User: The target is an Asp23/Gls24 family envelope stress response protein from Paenibacillaceae.

Target sequence: MNKGGGRPMHIQNPLGKIDISKRIVSKIILDSVQVTVGTLIASKRNSGRRVSWFGSRPDPVDLQDSPQGLDIHVSVLIRHRLNMPEVCRRLQANIREKVEAFTGLPVGRVNVTIEGVFA

Starting minibinder: SSNIIRLRLFLDGKEVELAKESDEILSEEELLEKAKKFLEEVRAKGVKGVSLEEALRIVRYFYYGPKEAQQ

Predicted structure:
């Protein structure tokens, strides 16, 4: 089991660099959404027909540093008729597990916004 | 824990939001209070067609999911 707060910031990629880009972490999060049953990333392709970018949410993944580690915000759609809170808790656990395993960085909060449903 | 789940809804064309801690458990009385607060926010945005019973159904669904999915 991983213990938060006890892991140093280090990079597990081939370069051994501490400069993990937020872009790479975002890709890990997108993969976590893809493998979590009942979730889709809330991109404009997936969010229905409404395409409103003025003052809108341009990126479904947002990452912010915090004293407790990396705070993660992800916007998703949830499959119709599933138990939303149970699906979201599974996604939150999957994201934490994958991001911590790949990066070695402590993860703070993993917040999920449900933007809608899909069939 | 401190993880948050948010739900964005569109009621009568207006965007409203519910939020909870991931593991939050509410008594029926607390659920009713959340529904009343949600209804106030909905009405403040000009949505008029939502009853307390409907607001409670939405909030209960958000906290506990559909009855069939919980089994």
């Amino acid at each position: 089991m991983n213990k938060g707060g006890g892991r140093p910031m280090h990079i597990q990629n081939p370069l051994g660099k501490i400069d993990i880009s937020k872009r790479i972490v975002s890709k890990i999060i997108l993969d976590s959404v893809q493998v979590t049953v009942g979730t889709l990333i809330a991109s404009k392709r997936n969010s229905g027909r409404r395409v409103s970018w003025f003052g809108s949410r341009p990126d479904p993944v947002d990452l912010q540093d915090s004293p407790q580690g990396l705070d993660i915000h992800v916007s998703v759609l949830i499959r119709h008729r599933l138990n939303m809170p149970e699906v979201c808790r599974r996604l939150q656990a999957n994201i934490r597990e994958k991001v911590e395993a790949f990066t070695g960085l402590p993860v703070g909060r993993v917040n999920v916004t449900i933007e809608g449903v899909f069939a | 824990s401190s993880n948050i789940i948010r739900l964005r809804l569109f009621l009568d064309g207006k965007e409203v939001e519910l939020a909870k801690e991931s593991d939050e458990i509410l008594s029926e009385e607390e659920l009713l209070e959340k529904a009343k607060k949600f209804l106030e926010e909905v009405r403040a945005k000009g949505v008029k067609g939502v009853s307390l019973e409907e607001a409670l159904r939405i909030v209960r669904y958000f906290y506990y999911g559909p009855k069939e999915a919980q089994q």

Advisor: All structures and binding effects here come from computed models of the complex, not from measurements.

User: The starting binder is the first incumbent. Assuming its I5→Y/S27→D/K34→I variant were built, would it beat the incumbent at binding?

Advisor: Probably not; it is predicted to fall far short, with no reliable bound pose. I5, on the binder's first strand, rests against target C88, while S27 and K34 make no steady contact. Tyrosine may be too bulky beside C88, though the three mutations cannot be separated.

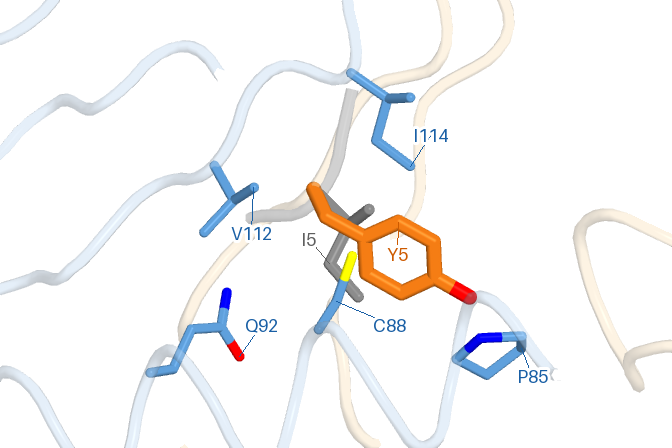
I5→Y near target C88, Q92 and V112, with the old side chain gray, the new one orange and target residues blue. In every panel, a dashed line is a polar contact in that particular model; the text goes by what most predictions agree on, which may be fewer bonds.

User: Compared with the incumbent, does I4→V/R6→S/A69→S have improved binding?

Advisor: No, predicted binding declines. Binder positions 4 and 6 keep their contacts, including backbone hydrogen bonds to target V112 and I114 that pair the two proteins' strands. Position 69 loses only a faint touch on target R81 and N83. The shorter side chains may cover target N111 and T113 less fully.

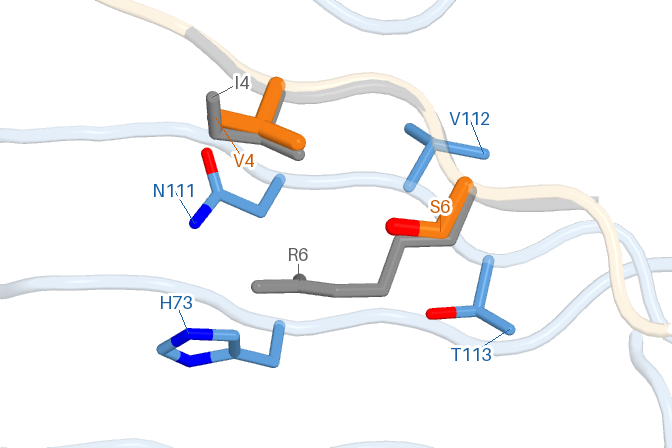
I4→V and R6→S beside target H73, N111, V112 and T113.

User: If the incumbent acquires R8→Y/S22→D/Y63→F, which way does binding move?

Advisor: Sharply downward, most likely, as the model cannot place the binder convincingly. Binder R8 forms a salt bridge with target E115, which tyrosine cannot replace. Loop residue S22 hydrogen-bonds to target R89 and Q92, whereas Y63 only grazes target P85. Losing the charge pair is one plausible cause.

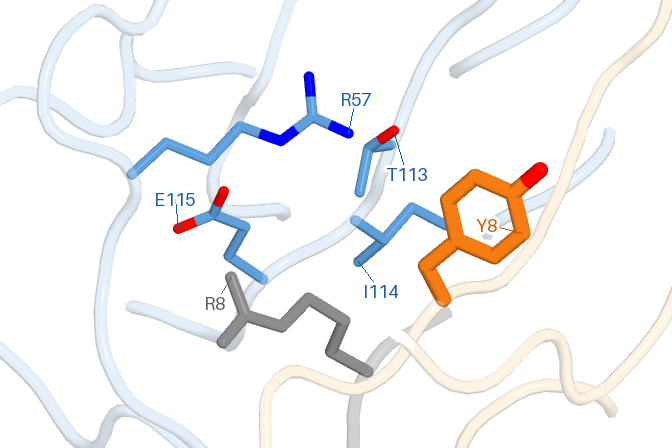
R8→Y with target R57, T113, I114 and E115.

User: With N3→M/L7→Q/P66→Y, does the binder become less sticky toward the target?

Advisor: Yes, far less sticky by prediction, and no dependable complex emerges. Binder N3 hydrogen-bonds to the backbone of target V110, L7 lies against target M84 and I114, and P66 meets target L82. Methionine lacks asparagine's polar group, and glutamine brings one into a greasy patch, so either could hurt.

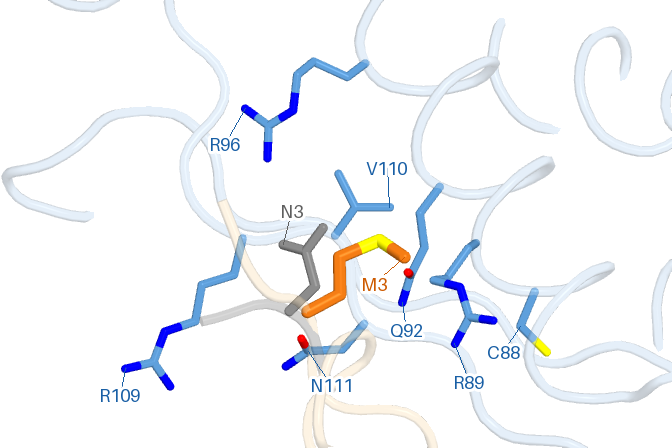
N3→M, overlaid on the earlier design's pose, near target Q92, R96 and V110.

User: Does R8→Y/D23→Y/F62→I tend to improve or spoil binding?

Advisor: It is predicted to spoil it badly, leaving the pose uncertain. Binder D23 and F62 only brush target R89 and P85, respectively. R8→Y appears again with different partners, adding to the suspicion that the bridge to target E115 matters.

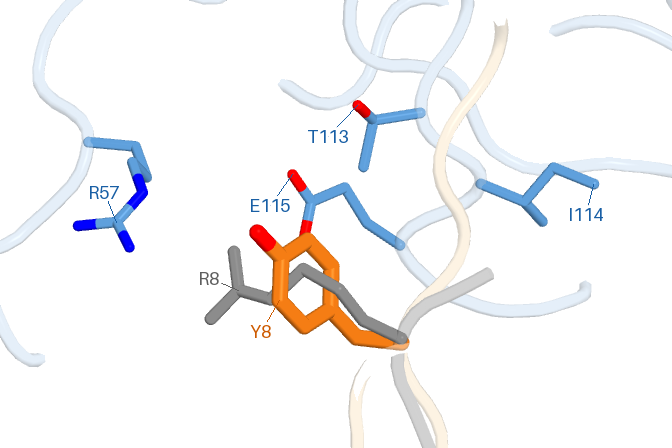
R8→Y, overlaid on the earlier design's pose, with target R57, T113, I114 and E115.

User: Tag I4→D/Y64→H/P66→I as better, worse or tie.

Advisor: Worse, by a wide predicted margin and without a trustworthy pose. Binder I4 lies against target N111, and its backbone bonds to target Q92, N111 and V112. Aspartate is a poor strand former and may unsettle that pairing. Binder Y64's hydrogen bond with target N83 and P66's contact with target L82 are also at stake.

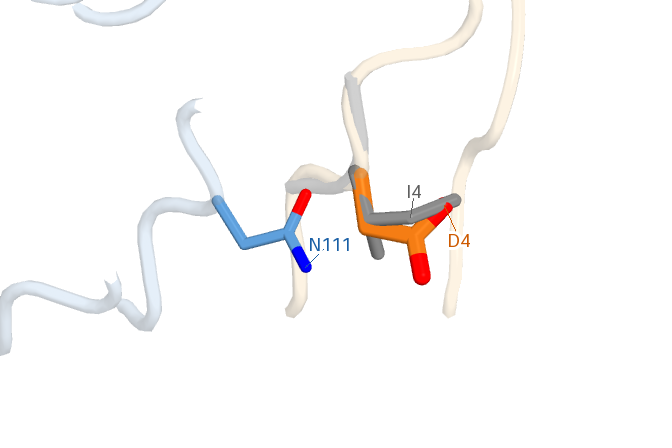
I4→D beside target N111.

User: Assuming F62→W/Y63→W/G65→L were built, would it beat the incumbent?

Advisor: Probably not; the model puts it far behind. These positions, around the end of the binder's second helix, start out skimming target P85. W62 reaches target I114, but W63 and L65 make no steady contact. Binder L7, Y64 and P66 lose their contacts with target M84, N83 and L82, respectively, suggesting that the added bulk pushes this region away.

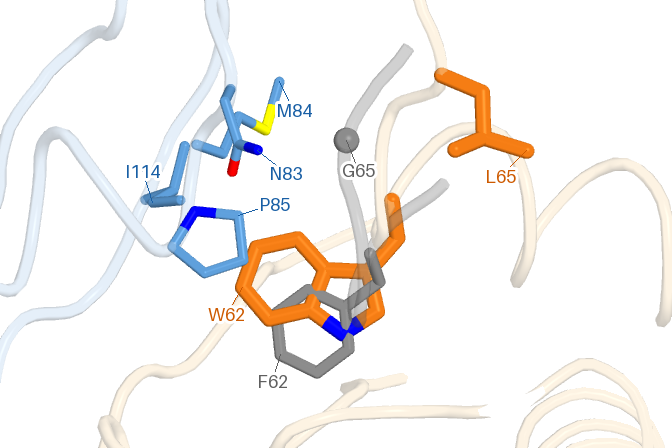
F62→W and G65→L near target N83, M84, P85 and I114.

User: Does S2→Q/I5→F/R6→Q bind better than the incumbent?

Advisor: No, predicted binding drops steeply and no credible pose remains. Binder S2 has only glancing contact with target R109 and N111, while I5 and R6 sit mid-strand against target C88 and T113. A second aromatic residue at position 5 again accompanies a loss, hinting at limited room.

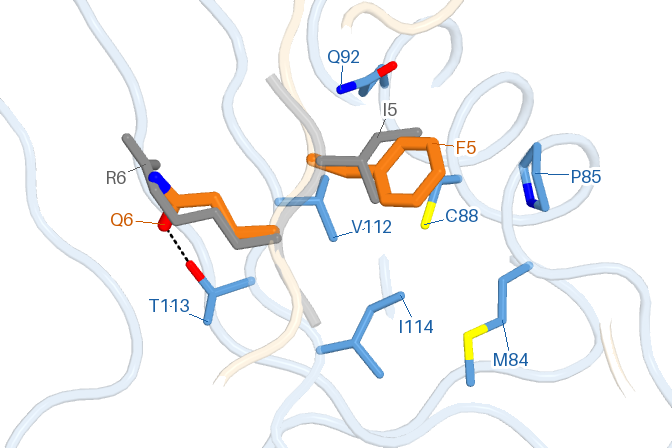
I5→F and R6→Q with target C88, V112, T113 and I114.

User: Suppose the incumbent gains I4→L/R8→Q/F62→N. Where does binding go?

Advisor: A long way down, most likely, with no settled placement on the target. Glutamine at binder position 8 is polar but cannot pair charges with target E115. Leucine favors strands less than isoleucine does, and asparagine removes a hydrophobic ring near target P85. Any of these might contribute.

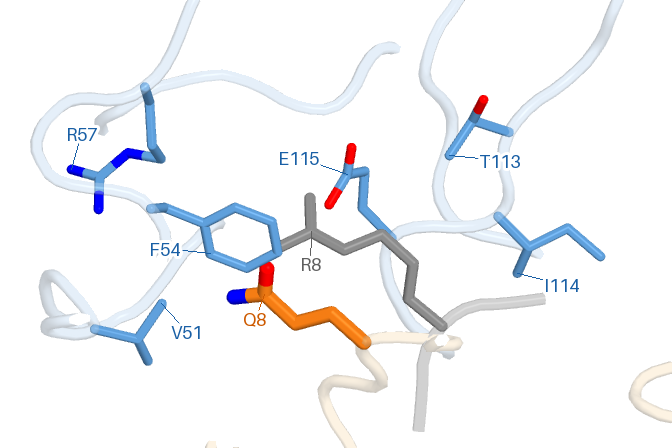
R8→Q with target R57, T113, I114 and E115.

User: Does K37→R/Y63→F/Y64→N make the binder less sticky?

Advisor: No, it is predicted to become stickier, and this design becomes the incumbent. Binder R37 stays clear of the target, F63 still grazes target P85, and N64 gives up the hydrogen bond with target N83. Binder P66 leaves target L82, but Y61 gains a hydrogen bond to L82's backbone and S1 meets target R109. A small resettling may explain the gain, though no single mutation can be credited.

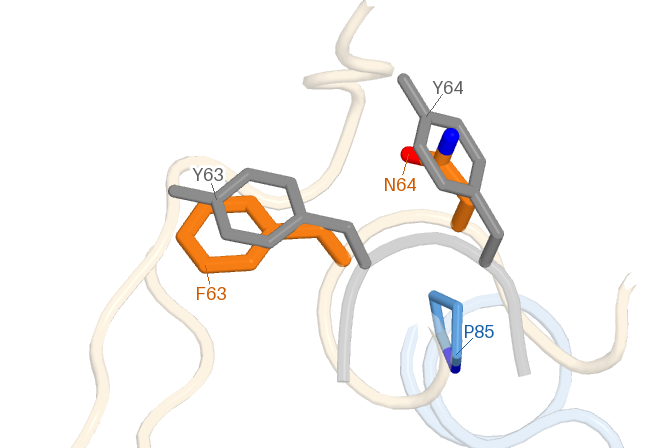
Y64→N and Y63→F near target P85.

User: Does I5→W/R8→N/G65→T improve or spoil binding?

Advisor: The prediction is that it spoils it severely, with no believable pose. In the new incumbent, I5 touches both target C88 and I114, and R8 still pairs with target E115. Tryptophan probably crowds the first site and asparagine cannot supply the charge at the second. G65 makes only light contact, with target N83 and P85.

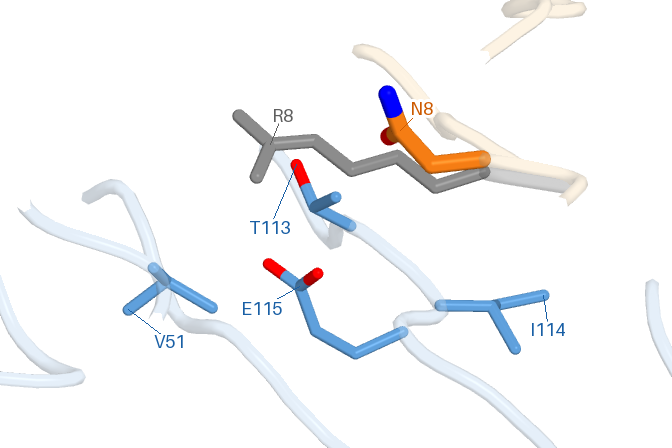
R8→N, overlaid on the earlier design's pose, with target V51, T113, I114 and E115.

User: Better, worse or tie for L7→Y/F10→L/E68→G?

Advisor: Better, as modelled, so all three mutations join the incumbent. Binder Y7 keeps leucine's contacts with target M84 and I114, and its ring may cover that hydrophobic patch more fully. L10 loses phenylalanine's contact with target R49, and position 68 has no steady contact before or after. Y7 is a plausible contributor, but it is never tested alone.

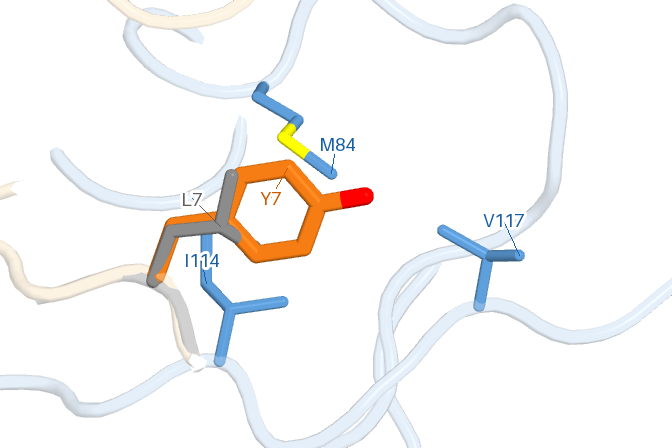
L7→Y against target M84, I114 and V117.

User: Would I4→L/E15→R/S22→H beat the incumbent if it were built?

Advisor: Probably not; it is expected to trail badly. Binder L4 keeps the strand pairing but loses its backbone hydrogen bond to target Q92, and H22 loses serine's bonds with target R89 and Q92. R15 touches target W53, as E15 does. Binder N3 also leaves Q92, while I5 moves from target I114 to Q92. The grip on the target helix carrying Q92 seems to loosen.

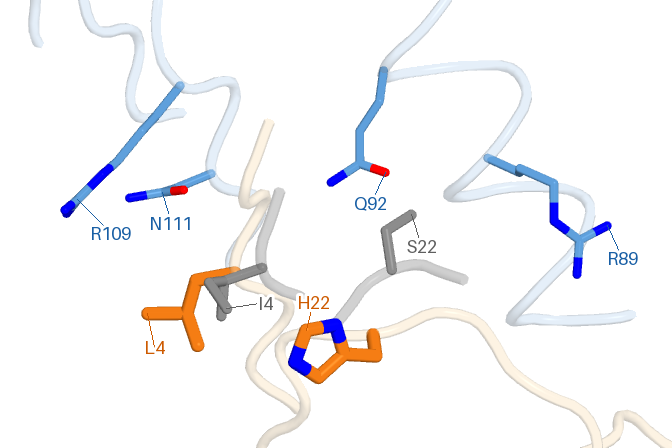
I4→L and S22→H near target R89, Q92, R109 and N111.

User: Is binding improved over the incumbent with N3→D/S51→T/K67→E?

Advisor: No, predicted binding is about on a par, and the incumbent stays. Binder D3 keeps the hydrogen bond to target V110's backbone and trades contact with target Q92 for a salt bridge with target R96. Positions 51 and 67 stay off the interface. The new charge pair may only offset the lost contact.

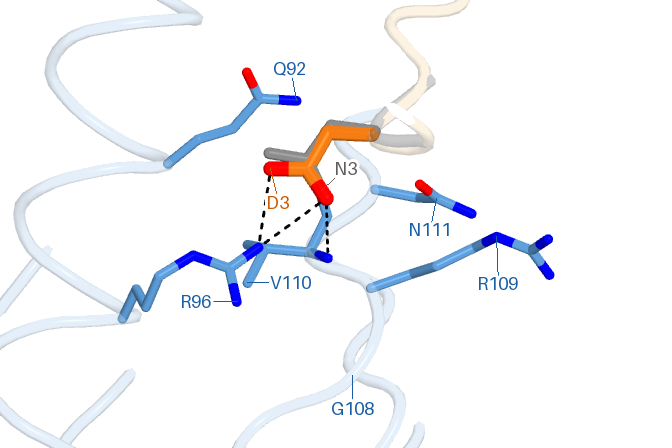
N3→D with target Q92, R96 and V110.

User: In which direction would I4→L/E17→D/F63→T move binding?

Advisor: Steeply downward, by prediction. Binder L4 retains all of isoleucine's contacts this time, D17 loses a slight touch on target W53, and T63 still skims target P85. Binder R6 gains a hydrogen bond to target T113 and L10 reaches target F54, but I5 leaves target I114 and Y61 leaves target M84. Poorer hydrophobic packing may outweigh the additions. Every design with I4→L has fared badly, though always alongside other mutations.

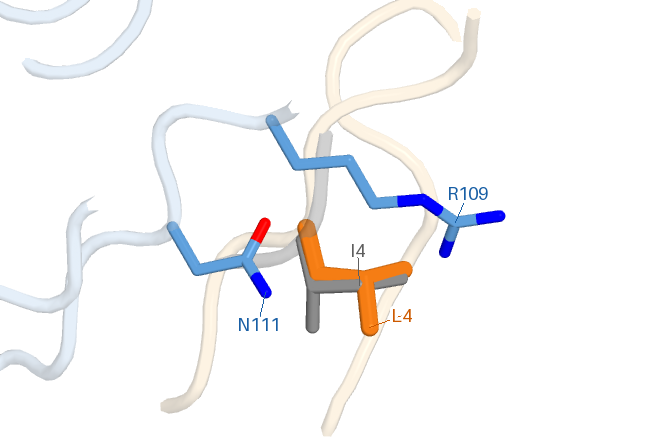
I4→L beside target R109 and N111.

User: Is the E17→M/D23→E/Y61→M binder any less sticky?

Advisor: Yes, much less in the model. Binder M61 loses tyrosine's hydrogen bond to the backbone of target L82 and its contact with target M84. Positions 17 and 23 lose their faint contacts with target W53 and R89. The pose shifts and binder I5 leaves target I114, so the loss may reflect the overall placement more than any one side chain.

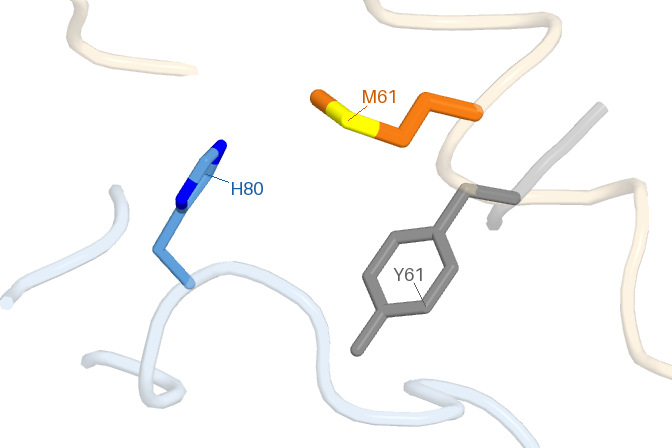
Y61→M near target H80, with the old binder overlaid on the new pose.

User: Would N3→D/I5→T/R6→K tend to help or harm binding?

Advisor: It is predicted to harm it greatly. Binder D3 again bridges to target R96, and K6 keeps arginine's contacts. T5 still touches target C88 and gains a hydrogen bond to target Q92, but loses target I114, while binder Y61 leaves target M84. Since N3→D also appears in a tie, suspicion falls on the other two, particularly the small polar threonine at a hydrophobic site.

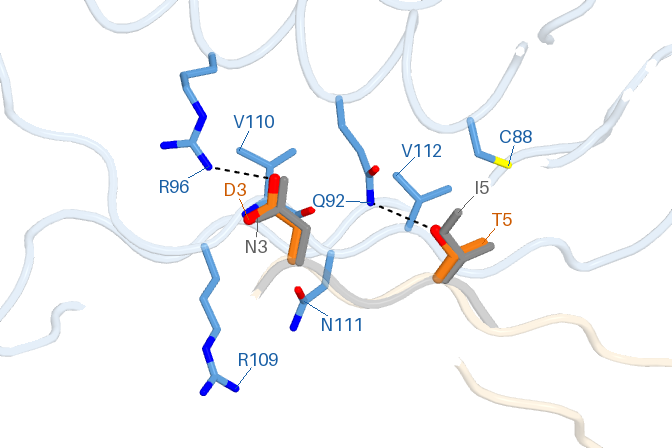
N3→D and I5→T with target C88, Q92, R96 and V110.

User: Which tag fits N3→D/E21→Q/Y61→D: better, worse or tie?

Advisor: Better, according to the prediction, and it takes over as incumbent. Binder D3 forms the bridge to target R96, and position 21 makes no steady contact either way. D61 gives up tyrosine's bond to target L82 and only brushes target M84 and P85, so Y61 appears dispensable. Given the earlier tie with N3→D, the contacts do not readily explain this gain.

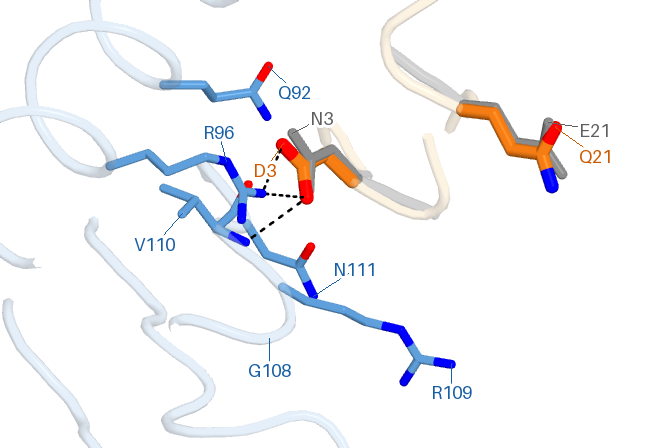
N3→D and E21→Q, with target Q92, R96 and V110.

User: If D3→W/I5→M/R6→M were built, would it outdo the incumbent?

Advisor: Probably not; its predicted binding is far weaker. Binder W3 lies against target R89 and Q92, abandoning the bridge to target R96 and the bond to target V110. M5 adds contact with target M84 and P85, and M6 keeps the strand pairing. Binder D23 gains a salt bridge with R89 and P66 meets target L82, but S22 loses both its hydrogen bonds. The new contacts apparently cannot replace the polar anchors at positions 3 and 22.

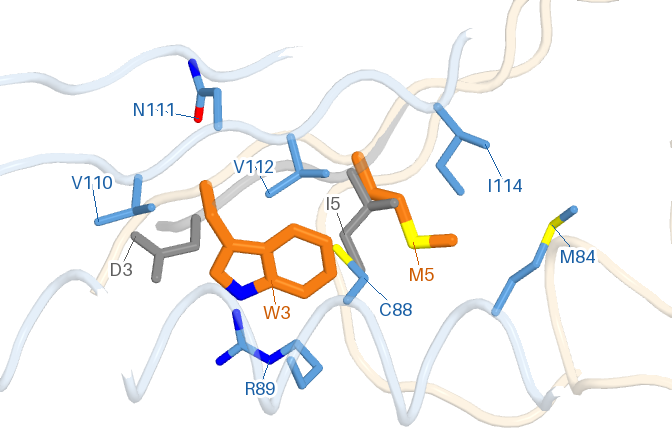
I5→M and D3→W near target M84, C88, R89 and V110.

User: Which design is best overall?

Advisor: The one that adds N3→D/E21→Q/Y61→D to the earlier K37→R/Y63→F/Y64→N and L7→Y/F10→L/E68→G. It is predicted to bind far better than the starting binder, with a confidently modelled interface.

Its sequence is: SSDIIRYRLLLDGKEVELAKQSDEILSEEELLEKAKRFLEEVRAKGVKGVSLEEALRIVRDFFNGPKGAQQ

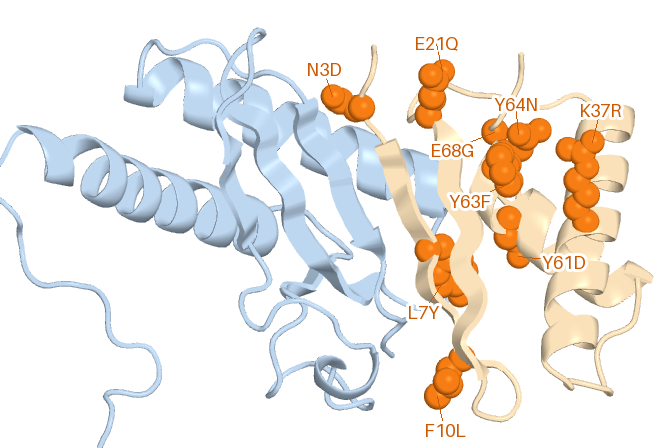
The whole final complex, with the target pale blue, the binder pale orange and side chains that differ from the start as orange spheres.

User: What does this target want from a binder?

Advisor: The predictions favor a binder strand, positions 4 to 8, paired backbone to backbone with target V112 and I114. They favor isoleucine at 4 against target N111 and at 5 against target C88, arginine at 6 over target T113, and a large hydrophobic side chain such as tyrosine at 7 against target M84 and I114.

Polar anchors flank that strand. Binder R8 pairs with target E115, aspartate or asparagine at 3 bonds to target V110's backbone, and S22 bonds to target R89 and Q92. Aspartate at 3 also reaches target R96. At the edges of the best design, binder L10 meets target R49 and W53, and F62 meets target I114, while positions 61 and 64 accept small polar residues.

The predictions argue against replacing either isoleucine, especially with an aromatic at 5, removing the positive charge at 8, changing R6 or S22, putting glutamine at 7, or adding bulk across 62, 63 and 65. Every mutation comes in a set of three, so these preferences are inferences, firmest where the same position recurs.